# Mutating a nanobody against a Saprospirales cupin

Our target was a cupin from Saprospirales.

Target sequence: MHDTIKPTKAYWIDTETPWEPVAEGLDRQIMGFDDKIMLVKARFKTGAVGQLHKHYHSQVTYVESGEFEMTIGDDVRIIRKGDSYYIPPHEIHGCICRSPGILIDVFSPAREDFLGHEQLNLESWPAK

Starting nanobody sequence: QVQLQESGGGLVQAGGSLRLSCAASGTIVSINTTGWYRQAPGKERELVASILRTGLIDYADSVKGRFTISRDNAKNTVYLQMNSLKPEDTAVYYCAVFVYLRGPNPALLAYWGQGTQVTVSS

The two are predicted to dock like this:
């Protein structure tokens, strides 16, 4: 367990929260967390790739704006504003941005790797 | 290791037609999506048309009924037939291929062409 993750402040104001670059055409805004839950906004430009990866975190994502080609496991689907999707632990997923938009990612537990805790990548998780 | 070469751009009068081609070469293992994108000066890049690996074809609303994407798998070439062209279609057109690499370190790799200019005069 990652007991070094401390709760954040209560309010996160969009215009006061910096966007961190992640990859070409992709940045993110961490918008609140403790050790049990984290909310992140991921902002994409057209053609940007959310790289395929997997993690032990459960994830639900809501499409705030834009269109995305989402890959979850072997399935591919176009998702749009108002849609959502669920990523179970360890499920491979990634996306291609079709029109500029924002994905609102909710993770449980918090994505400690987004907080600079690199030793907690995929294979560092203890036996289940 | 995919290289993309666009061709077929140029200057055309409004109401005219152009056909763009995108030839893919190199090691092509598993294509997730093939598509055409465009970027006008001072504007954000936008998707024009795509073919997913499922065969699903999708178009931007602004080009539906005027543009047609097609693919010749034997030639590894994707086409964009553009009819009833308008001045607002003026842009650099890019083809893109997104490749799903399977295995222990799966990845989505993006390959972009250099772009071809389309100019529609009124």
């Amino acid at each position: 367990m990652h007991d070094t993750i401390k709760p954040t402040k209560a309010y996160w104001i969009d215009t006061e929260t910096p966007w961190e670059p992640v990859a070409e055409g992709l940045d993110r805004q961490i918008m609140g967390f403790d050790d049990k839950i984290m909310l992140v906004k991921a902002r994409f430009k057209t053609g940007a790739v959310g790289q395929l990866h997997k993690h032990y975190h459960s994830q639900v994502t809501y499409v705030e704006s834009g269109e995305f080609e989402m890959t979850i496991g072997d399935d591919v689907r176009i998702i749009r504003k108002g849609d959502s999707y669920y990523i179970p632990p360890h499920e491979i997923h990634g996306c291609i941005c079709r029109s500029p938009g924002i994905l609102i990612d909710v993770f449980s537990p918090a994505r400690e790797d987004f907080l600079g805790h690199e030793q907690l990548n995929l294979e560092s998780w203890p036996a289940k | 290791q995919v290289q993309l070469q666009e061709s077929g751009g140029g200057l055309v009068q409004a109401g005219g037609s152009l056909r763009l081609s995108c030839a893919a070469s190199g090691t092509i293992v598993s294509i997730n999506t093939t598509g055409w994108y465009r970027q006008a000066p001072g504007k954000e890049r936008e998707l024009v048309a795509s073919i997913l690996r499922t065969g699903l074809i999708d178009y931007a609303d602004s080009v539906k009924g005027r543009f047609t994407i097609s693919r010749d798998n034997a030639k590894n070439t994707v086409y964009l037939q553009m009819n009833s062209l308008k001045p607002e279609d003026t842009a650099v057109y890019y083809c893109a291929v997104f490749v799903y690499l399977r295995g222990p370190n799966p990845a989505l790799l993006a390959y972009w062409g250099q772009g071809t200019q389309v100019t529609v005069s009124s």

Every structure and every shift in binding described here was predicted by computation, and none was checked by experiment.

## Glycine in place of Leu108

The first mutant, with glycine in place of Leu108 in the binder's CDR3 loop, was predicted to weaken binding greatly. The leucine had rested against target Val49, Leu52 and Ile96, with a backbone hydrogen bond to Gln51. With glycine, no reliable bound arrangement emerged, suggesting that this hydrophobic patch needed a side chain to cover it.

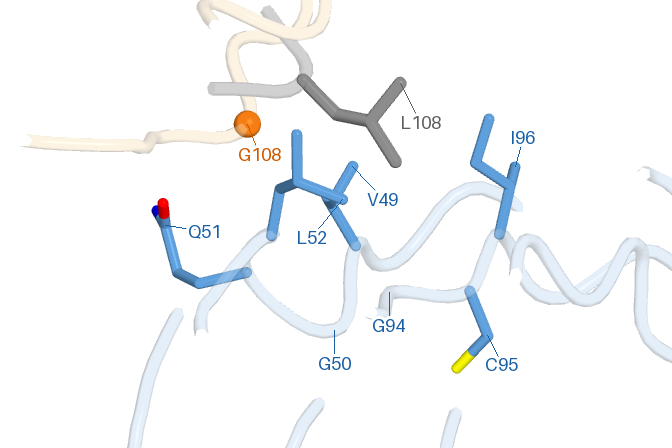
Glycine (orange) in place of Leu108 (gray), with target residues including Val49, Leu52 and Ile96 in blue. Dashes in these pictures mark polar contacts in a single prediction; the description keeps to bonds found in a majority of the models.

## Isoleucine in place of Phe98

Isoleucine in place of Phe98, also in CDR3, was computed to be unfavorable. The phenylalanine had touched target Val49 and Ile96, whereas isoleucine reached only Ile96. Among other shifts, binder Leu108 gained contact with target Gly94 and Cys95 but lost Val49 and its bond to Gln51, so the ring may also have helped seat the loop.

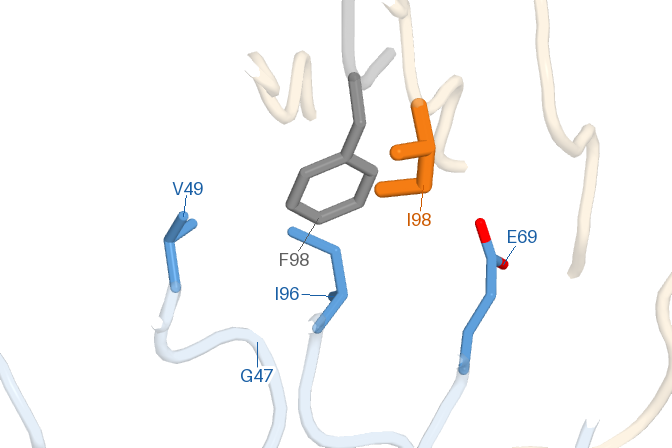
Isoleucine in place of Phe98, beside target Gly47, Val49, Glu69 and Ile96.

## Aspartate in place of Leu108

With aspartate in place of Leu108, the mutant was far inferior by the score to the parent sequence, still our starting nanobody. Leucine's nonpolar contacts gave way to a complex that could not be modelled with confidence. Burying a carboxylate against target Val49, Leu52 and Ile96 probably cost too much, since charged groups prefer water.

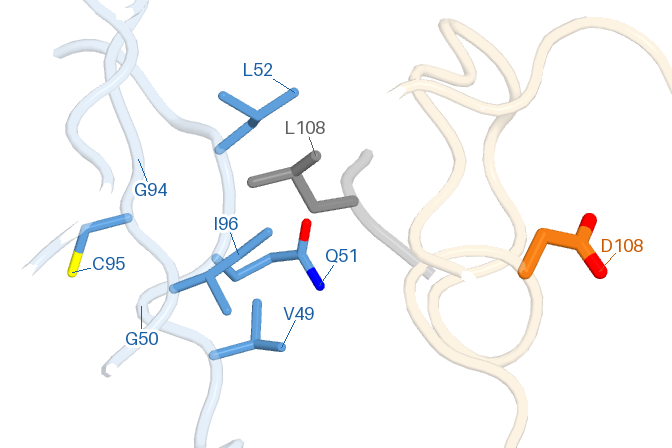
Aspartate in place of Leu108, overlaid on the parent's pose near target Val49, Leu52 and Ile96.

## Phenylalanine in place of Leu108

Phenylalanine in place of Leu108 was predicted to strengthen binding. It kept leucine's contacts with target Val49, Leu52 and Ile96, preserved the backbone bond to Gln51, and extended onto Gly94 and Cys95. The broader nonpolar surface apparently filled the patch more completely. This mutant became the parent sequence.

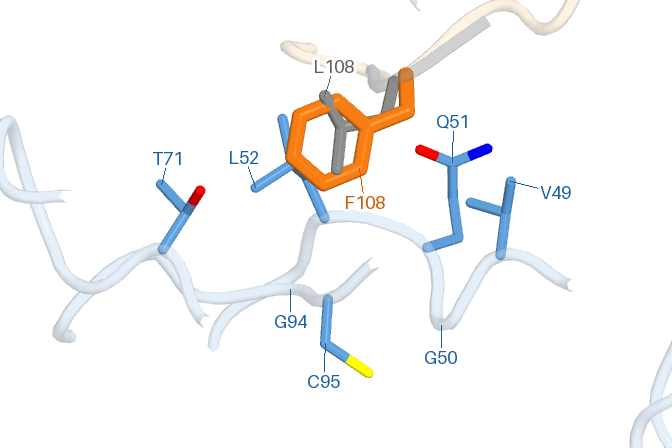
Phenylalanine in place of Leu108, with target Val49, Leu52, Gly94 and Cys95 among its neighbors.

## Asparagine in place of Ser50

In CDR2, asparagine in place of Ser50 was computed to be strongly unfavorable. Serine had formed a hydrogen bond with target Arg98. Asparagine kept it and added one to Glu69, but the binder's own Leu52 lost its packing against Glu69. The larger side chain may have crowded the site, at a cost the extra bond could not repay.

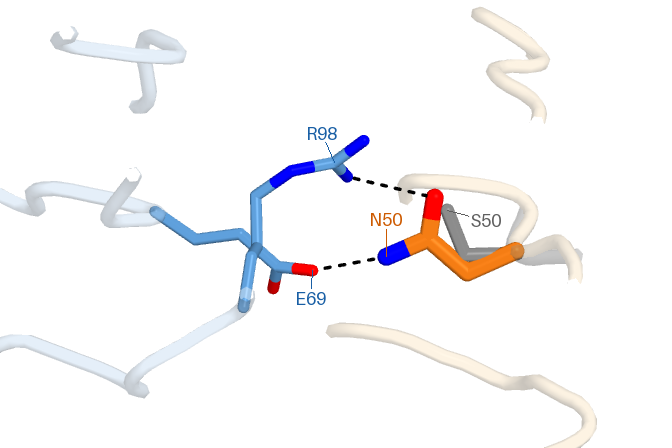
Asparagine in place of Ser50, with target Glu69 and Arg98.

## Tyrosine in place of Phe108

Back in CDR3, tyrosine in place of Phe108 was predicted to weaken binding sharply. All of phenylalanine's contacts survived, and a hydrogen bond to target Thr71 appeared, so the contacts alone did not explain the result. One possibility was that stripping water from the hydroxyl in this largely nonpolar spot cost more than the bond returned.

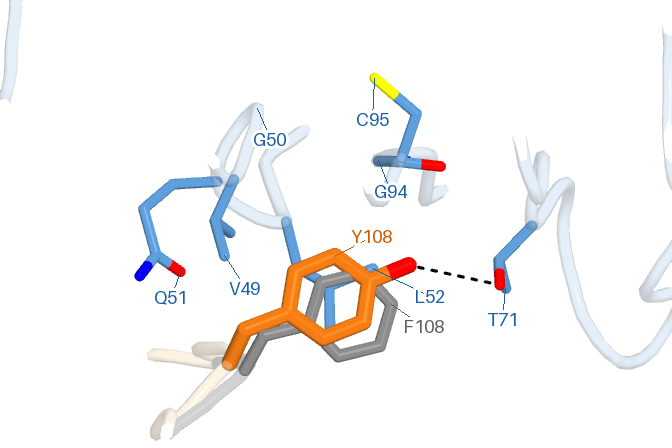
Tyrosine in place of Phe108, near target Val49, Leu52, Thr71 and Cys95.

## Asparagine in place of Tyr100

The mutant with asparagine in place of Tyr100 was much inferior by the score. This CDR3 tyrosine had leaned on target Leu52, while asparagine only grazed Leu52 and Thr71. Binder Pro106 picked up contact with that leucine, and binder Arg102 bonded to the backbone of target Gly73, but these gains seemingly could not replace the ring.

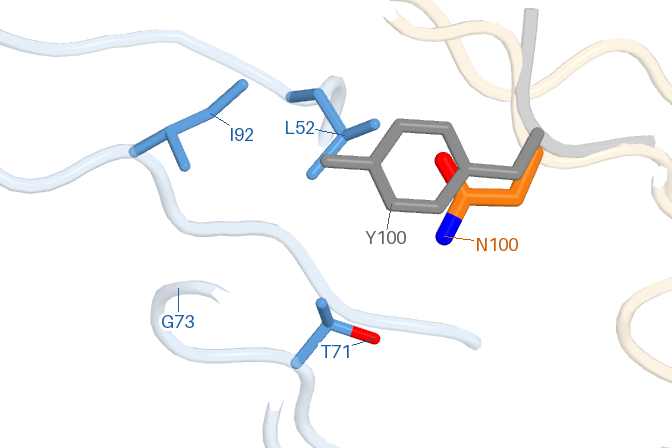
Asparagine in place of Tyr100, with target Leu52, Thr71, Gly73 and Ile92.

## Tyrosine in place of Phe98

Tyrosine in place of Phe98 left predicted binding essentially unchanged. Like phenylalanine, it lay against target Val49 and Ile96, and it also touched Gly47 and hydrogen-bonded to its backbone. A hydroxyl was thus tolerated here, unlike at position 108, but brought no clear gain, and the parent sequence kept Phe98.

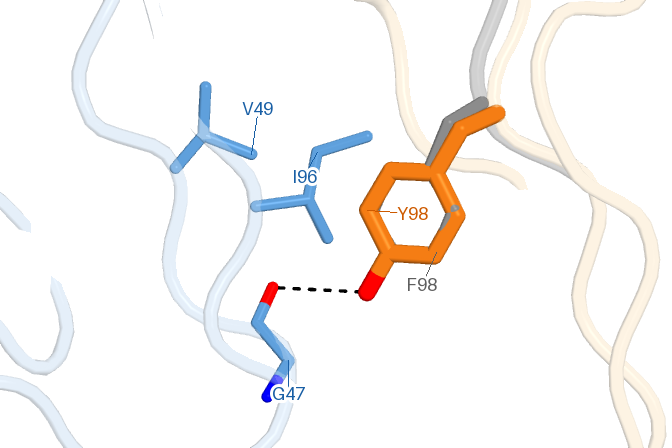
Tyrosine in place of Phe98, beside target Gly47, Val49 and Ile96.

## Isoleucine in place of Ala110

Further along CDR3, isoleucine in place of Ala110 was computed to be highly unfavorable. Alanine had only brushed target Val49, and the mutant had no dependable placement on the target. There may have been too little room for a branched side chain, or the loop's shape may have been disturbed.

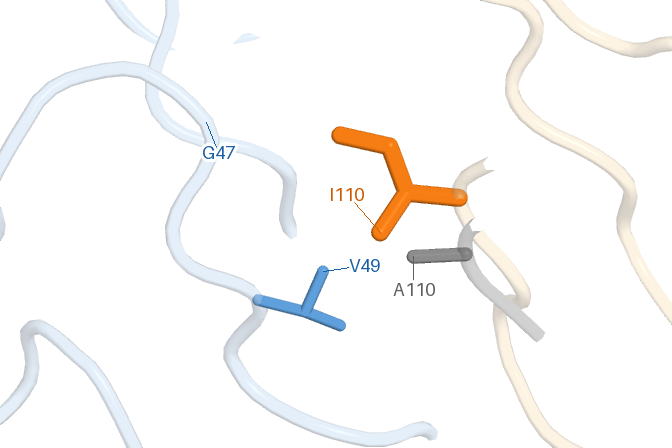
Isoleucine in place of Ala110, near target Gly47 and Val49.

## Lysine in place of Tyr100

Lysine in place of Tyr100 was predicted to weaken binding. It maintained the packing against target Leu52 and added a hydrogen bond to the Gly73 backbone, although binder Arg53 lost contact with target Val76. The penalty was smaller than with asparagine, plausibly because lysine's long hydrocarbon stem partly stood in for the ring.

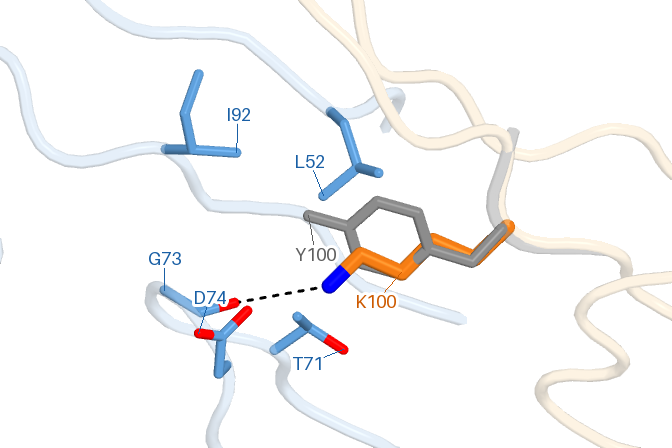
Lysine in place of Tyr100, near target Leu52, Gly73 and Asp74.

## Threonine in place of Ser50

With threonine in place of Ser50, the mutant was about level with the parent sequence by the score. Both residues offered a hydroxyl on a short side chain, and both hydrogen-bonded to target Arg98. The added methyl group appeared to fit without contributing anything, so serine stayed.

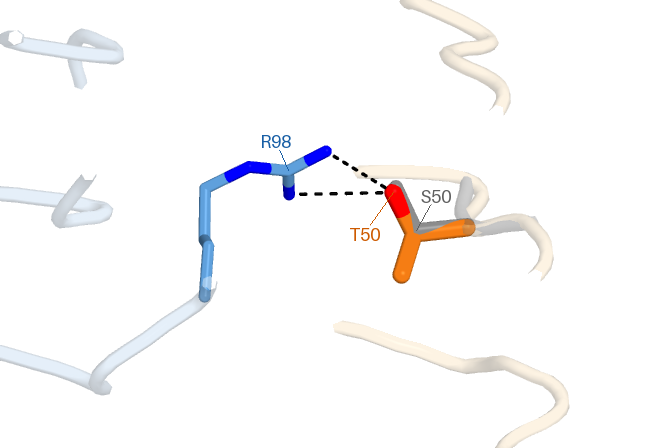
Threonine in place of Ser50, with target Arg98.

## Serine in place of Phe98

Serine in place of Phe98 was computed to be very unfavorable. Where the ring had spanned target Val49 and Ile96, there was now a small polar residue, and no trustworthy complex was obtained. The loss exceeded that with isoleucine, presumably because serine offered almost no hydrophobic surface.

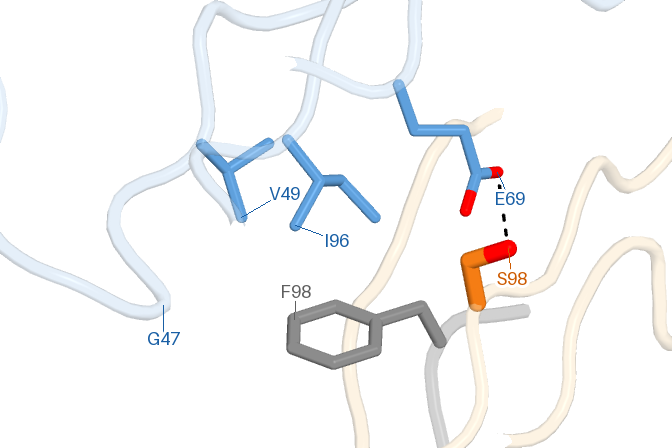
Serine in place of Phe98, with target Gly47, Val49, Glu69 and Ile96.

## Arginine in place of Ser50

Putting arginine in place of Ser50 was predicted to weaken binding severely. Serine's hydrogen bond had no identifiable successor, because the mutant's position on the target was uncertain. Although target Glu69 offered an opposite charge nearby, arginine was probably too bulky, and target Arg98 may also have repelled it.

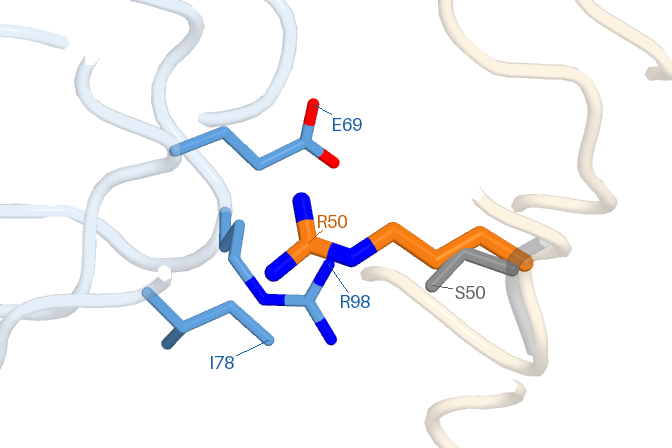
Arginine in place of Ser50, overlaid on the parent's pose with target Glu69, Ile78 and Arg98.

## Valine in place of Asn32

In CDR1, valine in place of Asn32 was inferior by the score. In the parent sequence, asparagine had made only glancing contact with target Glu69, Thr71 and Ile96, and valine merely skimmed Glu69 and Ile96. The cost may have been indirect, since binder Arg53 lost both its hydrogen bond to the backbone of target Asp74 and its contact with Val76.

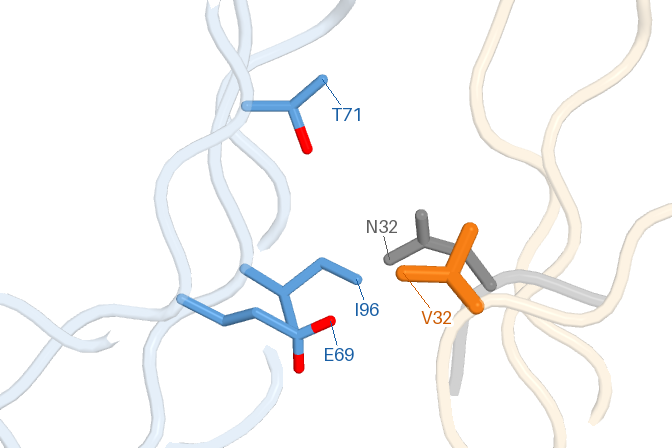
Valine in place of Asn32, near target Glu69, Thr71 and Ile96.

## Asparagine in place of Phe98

Asparagine in place of Phe98 gave a mutant that was far inferior by the score. As with serine, losing the ring that covered target Val49 and Ile96 left no convincing bound structure. Taken together, the mutations here suggested a need for an aromatic side chain, with isoleucine a partial substitute and small polar residues a poor one.

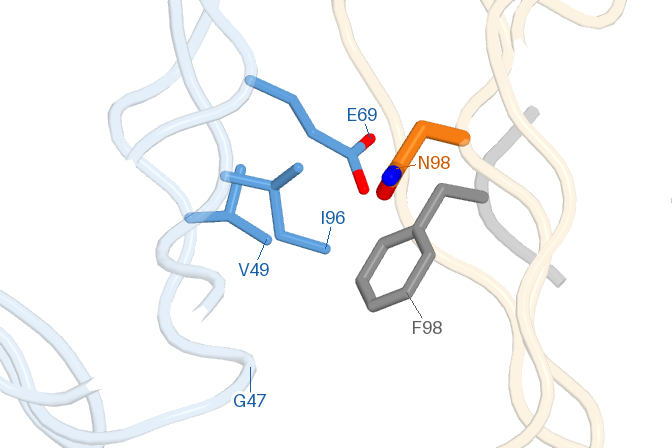
Asparagine in place of Phe98, beside target Gly47, Val49, Glu69 and Ile96.

## Threonine in place of Ile31

Threonine in place of Ile31, in CDR1, was computed to be favorable. Neither residue made lasting contact with the target, and the differences appeared in CDR2. Binder Arg53 left target Asp74 and Val76 to form a salt bridge with Glu69 and a hydrogen bond with Thr71, while binder Thr54 settled against Val76. The mutation may therefore have acted by letting the neighboring loop rearrange. This mutant became the parent sequence.

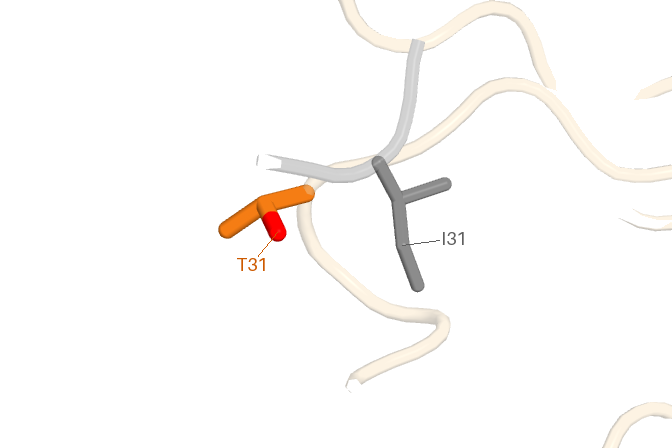
Threonine in place of Ile31, with no target residue near enough to be drawn.

## Glutamate in place of Asp58

Glutamate in place of Asp58, in CDR2, was computed to be roughly neutral. Both residues sat against target Ile78 and Arg98. Glutamate gave up the salt bridge to Arg98 but also escaped the nearby negative charge of target Glu67, and the two effects may have cancelled. The parent sequence retained Asp58.

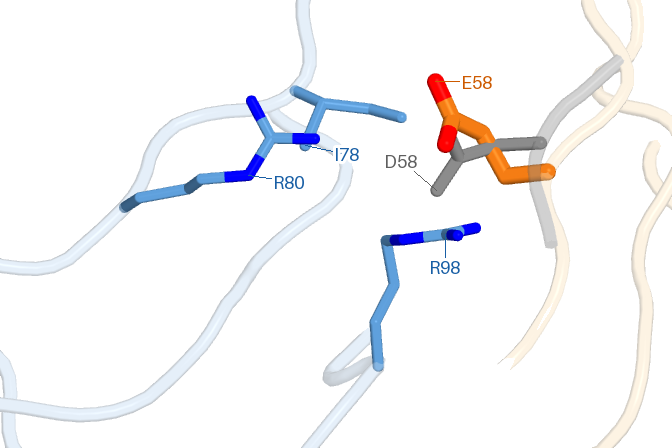
Glutamate in place of Asp58, with target Ile78, Arg80 and Arg98.

## The resulting nanobody and what the target wanted

The best design carried phenylalanine in place of Leu108 and threonine in place of Ile31. It was far superior to the start by the score, and its interface was predicted with confidence.

Final sequence: QVQLQESGGGLVQAGGSLRLSCAASGTIVSTNTTGWYRQAPGKERELVASILRTGLIDYADSVKGRFTISRDNAKNTVYLQMNSLKPEDTAVYYCAVFVYLRGPNPAFLAYWGQGTQVTVSS

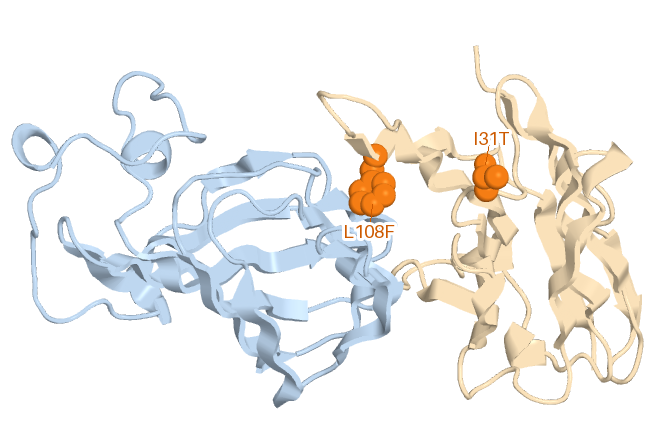
The final complex, with the target pale blue, the binder pale orange, and the side chains of Thr31 and Phe108 as orange spheres.

So what did this cupin want from a binder? The predictions favored aromatic CDR3 side chains over the target's hydrophobic patch of Val49, Leu52 and Ile96: phenylalanine at binder position 108, phenylalanine or tyrosine at 98, and tyrosine at 100.

Around target Glu69 and Arg98, they favored well-placed polar partners. That meant serine or threonine at binder position 50, either acidic residue at 58, and Thr31 and Asn32 in CDR1, which seemed to influence how Arg53 met the target. Binder Thr33, Leu52 and Pro106, along with framework residues Tyr37, Arg45, Leu47 and Trp112, also made contacts but were never varied.

The predictions argued against shrinking the aromatic residues, putting a charge or hydroxyl at 108, going beyond threonine's size at 50, or adding bulk at 110. And they gave us a caution: an extra hydrogen bond at 50, 98, 100 or 108 was never enough to improve predicted binding.